# Minibinder substitutions against plasmid stabilization protein

The target was plasmid stabilization protein from Bacteroidota.

Target sequence: MKQYKILFSPHALNDIEQATQYYNHQQDGLGKRFASEVLKAIESIKKNPALVSVRYDDIRCIVVKKFPFMIHYAFDEKLKIVTIYAVYSTYREPLW

Starting binder sequence: NPALEAYLQDMREIVENFPEDDRAQLLKEVEAAFEQTRRDYGALEKRAAAEGDPEKAAREAMQILMSLMPGLDRIFEPFMRKFRADERARQ

In silico complex, binder last:
Amino acid sequence: MKQYKILFSPHALNDIEQATQYYNHQQDGLGKRFASEVLKAIESIKKNPALVSVRYDDIRCIVVKKFPFMIHYAFDEKLKIVTIYAVYSTYREPLW
Amino acid sequence: NPALEAYLQDMREIVENFPEDDRAQLLKEVEAAFEQTRRDYGALEKRAAAEGDPEKAAREAMQILMSLMPGLDRIFEPFMRKFRADERARQ
């Protein structure tokens, strides 16, 4: 059984970087915890990218545990690719 | 760098899922991106040995990785677009 592999859009990487810097400014080590929870969510997506239903178009959203953020992603079952498009605040406002 | 080589292996596995006619060009571009990243990590290793600042070295290693990832997205994107268009035409 082929495993899904992850690609990151430039937008998503910028989102993660900005949120990480925001949290590190609030408290030493908090950005590292945020990044760790993002990675855990991505691992859940890799194991079962259809775990949540489509939210709009072919985009699905999963919560980053303990933080008010969601990961926006899509996947292609034939290519076994998950693309991470964005990491946005749950309240749809940048915290940075 | 074993983590980098593991990541390259992941990208090679993705390439194998594309149509045969696209694989050679796609793999060439992926390998070139990883070769540049190997050179960057090699240069970092030399600087880190001379400087002895492991926290700085860790930050620079992350920056190198963060340069690679959007490059891979740009490499794959046109091939993924072609694949999806071809799949739609067959349906």
């Amino acid at each position: 059984m082929k495993q899904y592999k992850i690609l990151f859009s430039p937008h998503a990487l910028n989102d993660i970087e900005q949120a990480t810097q925001y949290y590190n400014h609030q408290q030493d080590g908090l950005g590292k915890r945020f990044a760790s929870e993002v990675l855990k969510a991505i691992e859940s997506i890799k194991k079962n990218p259809a775990l949540v239903s489509v939210r709009y178009d072919d985009i699905r959203c999963i919560v980053v545990k303990k933080f008010p953020f969601m990961i926006h992603y899509a996947f292609d079952e034939k290519l076994k690719i998950v693309t991470i498009y964005a990491v946005y605040s749950t309240y749809r406002e940048p915290l940075w | 760098n074993p983590a980098l080589e593991a990541y390259l292996q992941d990208m090679r596995e993705i390439v194998e899922n594309f149509p045969e006619d696209d694989r050679a060009q796609l793999l060439k571009e992926v390998e070139a991106a990883f070769e540049q990243t190997r050179r960057d990590y090699g240069a970092l290793e030399k600087r880190a040995a001379a400087e002895g600042d492991p926290e700085k070295a860790a930050r620079e290693a992350m920056q190198i990785l963060m340069s690679l990832m959007p490059g891979l997205d740009r490499i794959f994107e046109p091939f993924m677009r072609k694949f999806r268009a071809d799949e739609r035409a067959r349906q």

Every structure and every effect on binding described here was predicted by computation, not measured.

## The first helix and its neighbors at the target's strands

The first candidate carried N17D. In the binder's first helix, N17 lay against target K2 and L79, hydrogen bonding to K2 and to the L79 backbone. The candidate ranked far worse than its parent sequence and could not be placed reliably on the target. Aspartate resembles asparagine in shape but lacks its hydrogen-bond donor, which the L79 backbone may have required.

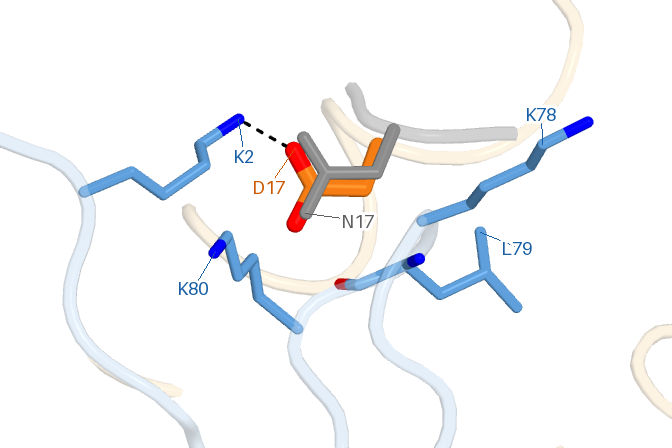
N17D near target K2 and L79, with the old side chain gray, the new one orange and target residues blue. Only one of the repeated predictions is pictured each time, with dashes for its possible hydrogen bonds; the description keeps to bonds found in a majority of the models.

D10N + F76L changed binder D10, which formed a salt bridge with target K5, and F76, which rested on target L7 from the third helix. The pair was computed to be strongly unfavorable, and its interface was uncertain. Losing the charge, the aromatic ring or both could have been responsible.

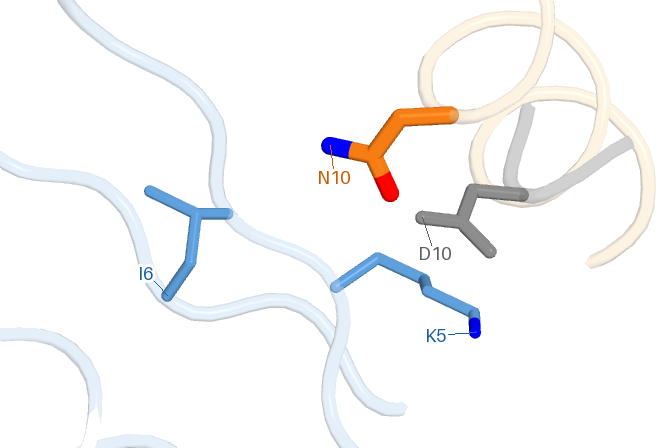
D10N beside target K5 and I6.

N17Y put an aromatic ring in place of the amide linking target K2 and L79. It ranked far worse, with no dependable bound structure. Tyrosine probably could not reproduce the amide's short-range hydrogen bonds.

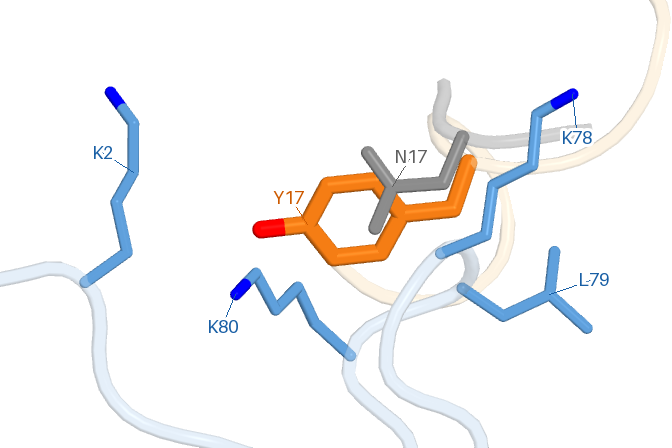
N17Y with target K2, K78, L79 and K80.

F76M exchanged the binder's ring on target L7 for a flexible chain. The ranking fell sharply, and the new contacts could not be established. Methionine is also hydrophobic, so the flat, rigid shape of phenylalanine seemed to matter.

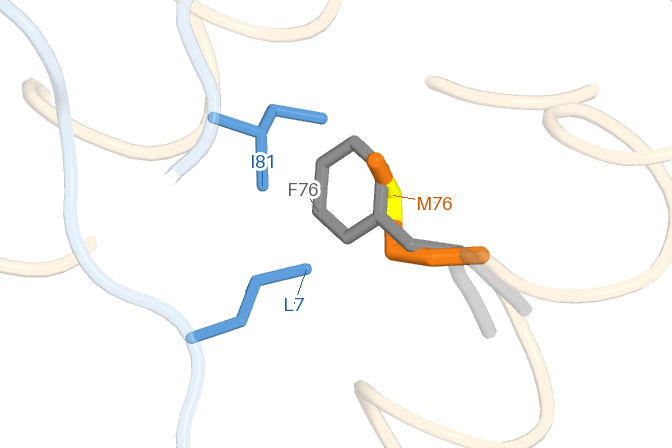
F76M next to target L7 and I81.

## The third helix at the target's helix

M66R introduced a positive charge where binder M66 touched target L13. This candidate ranked about level with the parent sequence and was not kept. R66 formed a salt bridge with target E17, while binder Y7 gained a hydrogen bond to the backbone of target I6. These gains may only have offset the lost hydrophobic contact and the cost of drawing charged groups away from water.

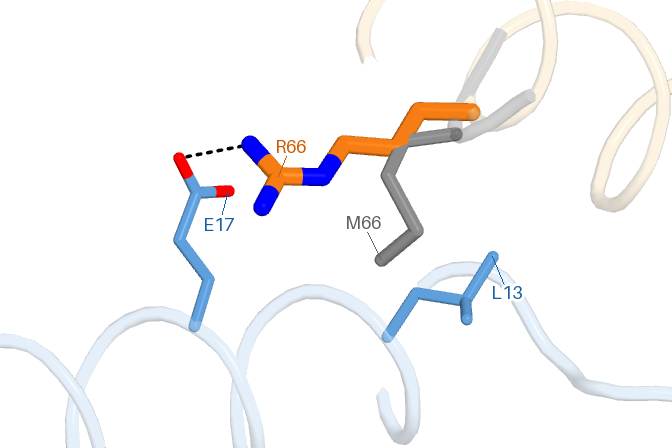
M66R alongside target L13 and E17.

Binder M69, which nestled against target F8 and L13, received the substitution M69Q. The result was unfavorable, and the binder's placement was uncertain. Glutamine has a similar length, but its polar tip likely suited these nonpolar neighbors poorly.

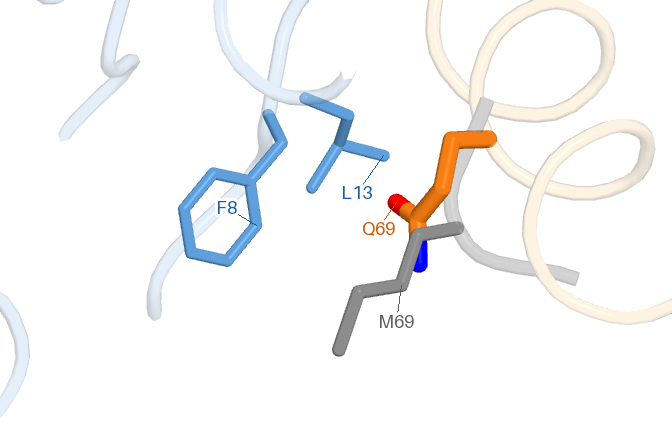
M69Q beside target F8 and L13.

## The target's L79 loop

F18M altered a binder loop residue whose ring leaned on target L79 and I81. It ranked far worse and gave no trustworthy arrangement of the complex. As at binder position 76, a flexible chain was apparently a poor substitute for a broad ring.

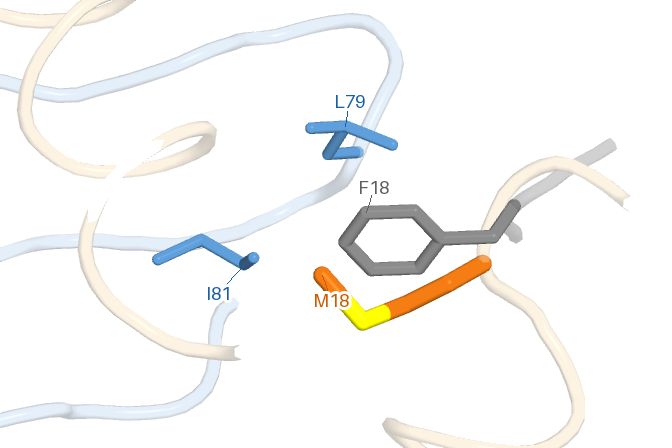
F18M laid onto the earlier design's pose, with target L79 and I81.

N17T offered a hydroxyl in place of the amide that bonded to target K2 and the L79 backbone. This was computed to be highly unfavorable, leaving the contacts unresolved. Threonine can donate and accept hydrogen bonds, but its short, branched side chain may not have reached the same partners.

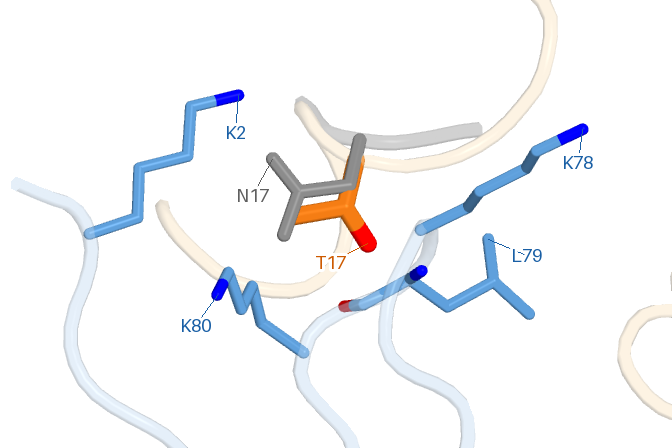
N17T overlaid on the earlier design's pose, near target K2 and L79.

With N17G, the side chain between target K2 and L79 was removed altogether. The candidate ranked far worse and had no reliable position on the target. Glycine cannot crowd its neighbors, which suggested that asparagine actively contributed, although glycine may also have loosened the helix.

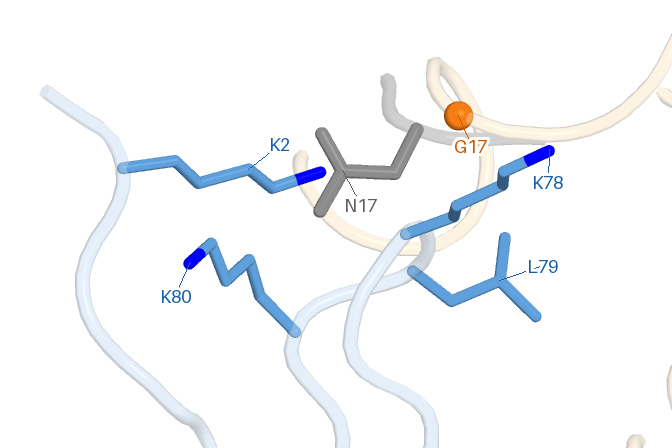
N17G among target K2, K78, L79 and K80.

## The strand edge at target F8

D73T was made in the still unchanged starting sequence, where binder D73 sat against target F8. It ranked far better and became the parent sequence. T73 kept that contact and added a hydrogen bond to the F8 backbone. An exposed strand edge offers unpaired backbone groups, and threonine plausibly satisfied one while avoiding the cost of partly burying a charge.

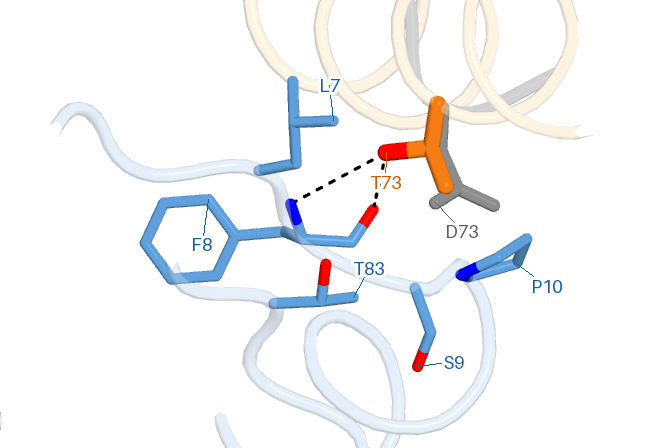
D73T with target L7, F8, S9, P10 and T83.

M69H + T73I replaced both the methionine on target F8 and L13 and the threonine bonded to the F8 backbone. Together they ranked worse, so M69 and T73 stayed. H69 retained the same neighbors, but I73 lost the hydrogen bond and only grazed target F8 and T83. Binder Y7 gained a bond to the target I6 backbone. The missing hydroxyl was a likely cause, though the more polar histidine could have shared the blame.

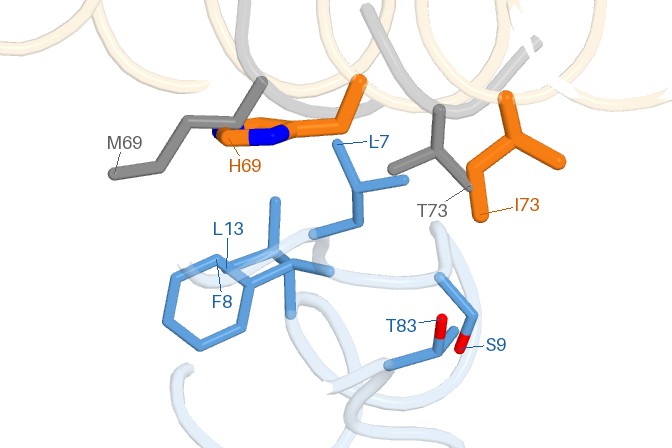
M69H + T73I around target F8, L13 and T83.

## Around target K5 and I81

I14R placed a long, charged side chain where binder I14 contacted target K5 and I81. The substitution was strongly unfavorable, and no credible complex emerged. Arginine may have been repelled by K5 while depriving I81 of a nonpolar partner.

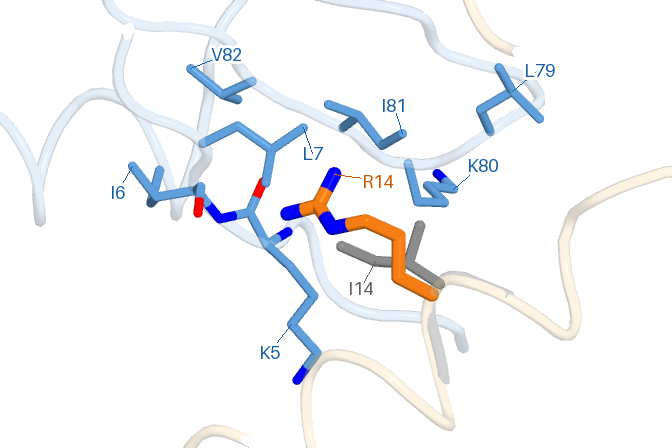
I14R laid onto the earlier design's pose, near target K5, L7 and I81.

N17Q + M80W lengthened the amide bonded to target K2 and the L79 backbone, and enlarged binder M80, which touched target I81. This candidate ranked far worse, with its binding geometry left in doubt. Glutamine may have misplaced the amide, or tryptophan may have been too bulky, but the effects could not be separated.

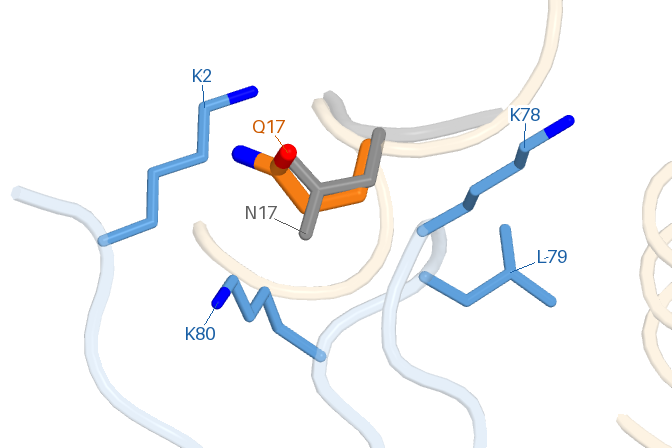
N17Q superimposed on the earlier design's pose, with target K2 and L79.

## The flanks at target K5 and P10

D10E + P70A extended the binder's acid paired with target K5 and replaced the proline lying against target P10 and L13. The combination ranked better, and both substitutions were carried forward. E10 touched K5 without a salt bridge, A70 kept only the P10 contact, and binder R84 lost its salt bridge to target D76. These contacts did not explain the gain. Alanine may have steadied the third helix, since proline interrupts helical hydrogen bonding, but neither substitution was tested alone.

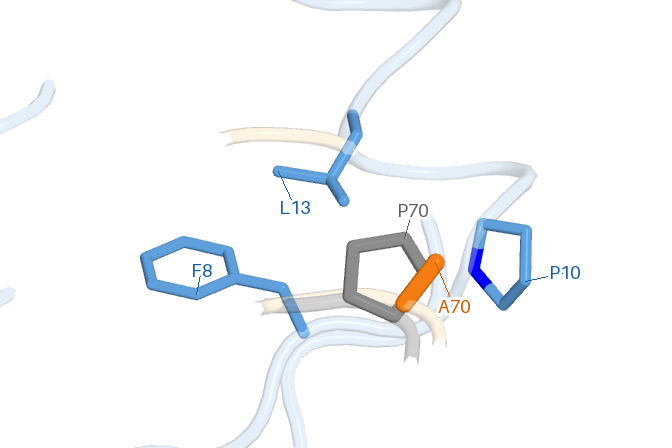
P70A near target F8, P10 and L13.

R74L changed a binder arginine that only brushed target P10. The ranking was essentially unchanged, and R74 was retained. L74 settled against P10, and binder T73 gained contact with target S9, but extra packing at this margin seemed to count for little.

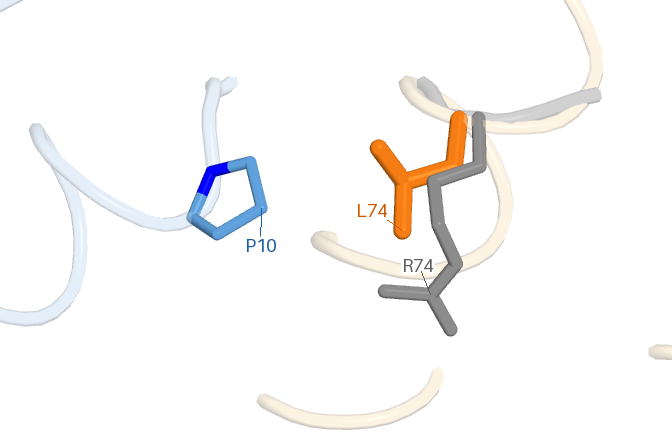
R74L beside target P10.

## The hydrophobic patch at target L7, L79 and I81

I14L moved the branch point of the binder side chain touching target K5 and I81. It was computed to be favorable and joined the parent sequence. L14 kept the same partners, binder E10 formed a salt bridge with K5, and binder A70 lost contact with target P10. Leucine generally suits helices better than isoleucine, and its shape may have let the binder sit a little differently.

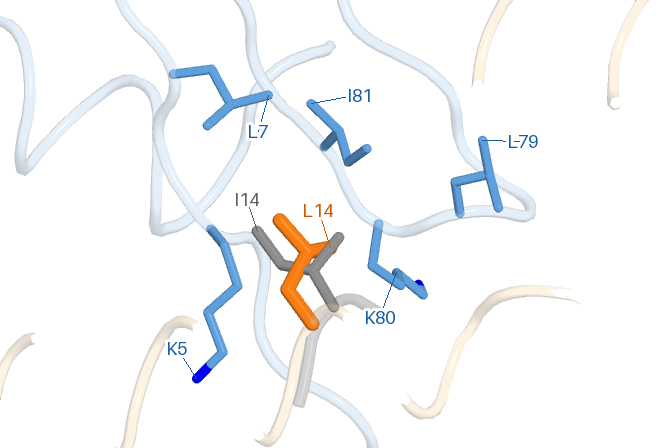
I14L with target K5, L7, L79 and I81.

M80V shortened binder M80, which by then reached both target L79 and I81. The outcome was neutral, and the substitution was not adopted. V80 held on to L79 but lost I81, while binder R84 gained a salt bridge with target D58. The I81 contact was perhaps dispensable here, or the new bridge compensated for it.

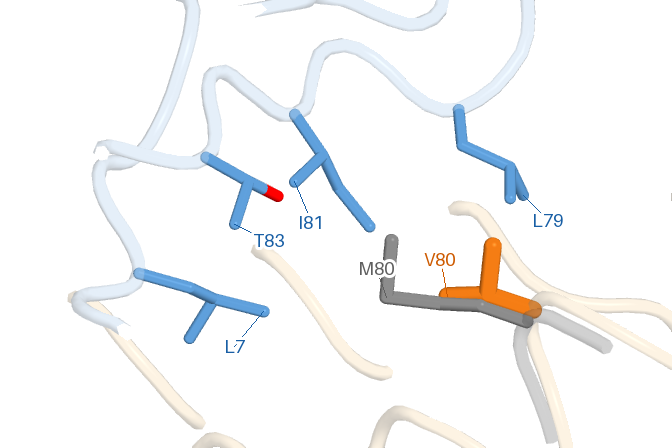
M80V facing target L7, L79, I81 and T83.

E16D + M80I shortened binder E16, which scarcely reached target K2, and replaced the methionine on target L79 and I81 with a branched residue. It ranked about the same, leaving the parent sequence in place. D16 remained marginal and I80 kept both neighbors, consistent with position 80 tolerating several moderately sized hydrophobic side chains.

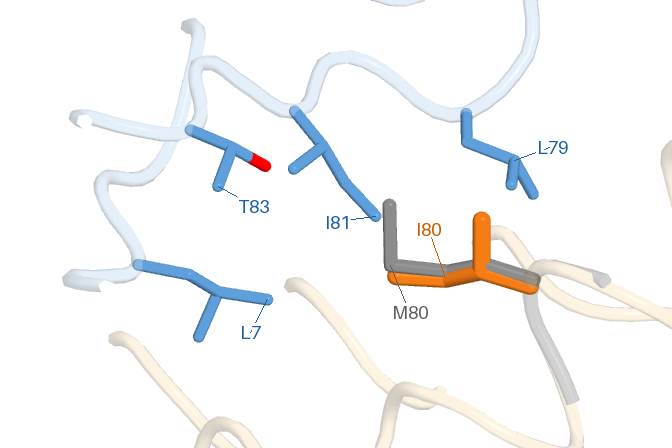
M80I next to target L7, L79, I81 and T83.

## The interface as a whole

The best design carried D10E + I14L + P70A + D73T. It ranked far better than the start, and its interface was predicted with confidence.

Final binder sequence: NPALEAYLQEMRELVENFPEDDRAQLLKEVEAAFEQTRRDYGALEKRAAAEGDPEKAAREAMQILMSLMAGLTRIFEPFMRKFRADERARQ

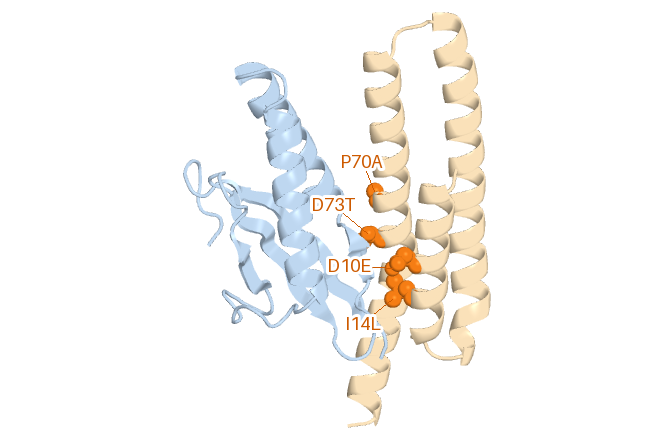
The final complex, with the target pale blue, the binder pale orange and side chains that differ from the start as orange spheres.

The predictions favored a binder that covered the target's nonpolar surfaces and hydrogen bonded to the backbone beside them. The key polar residues were T73, small and neutral at the target F8 backbone, and N17, whose amide linked target K2 and L79. Every candidate that replaced N17 ranked far worse.

For packing, they favored aromatic rings at binder positions 18 and 76, leucine at 14 and methionine at 69. Position 80 was more forgiving, accepting methionine, valine or isoleucine. Glutamate at 10 and alanine at 70 were supported only as a pair. In the final model, binder E10 and E13 paired with target K5, and binder E87 with target K78, though the value of each charge was never isolated.

The predictions argued against charge at binder position 73, arginine at 14, a polar residue at 69, and trading either ring for methionine. Tryptophan at 80 remained suspect but was not tried alone. New contacts from positions 66 and 74 brought no clear benefit, suggesting that well-matched side chains along the target's strands and L79 loop mattered more than a wider interface.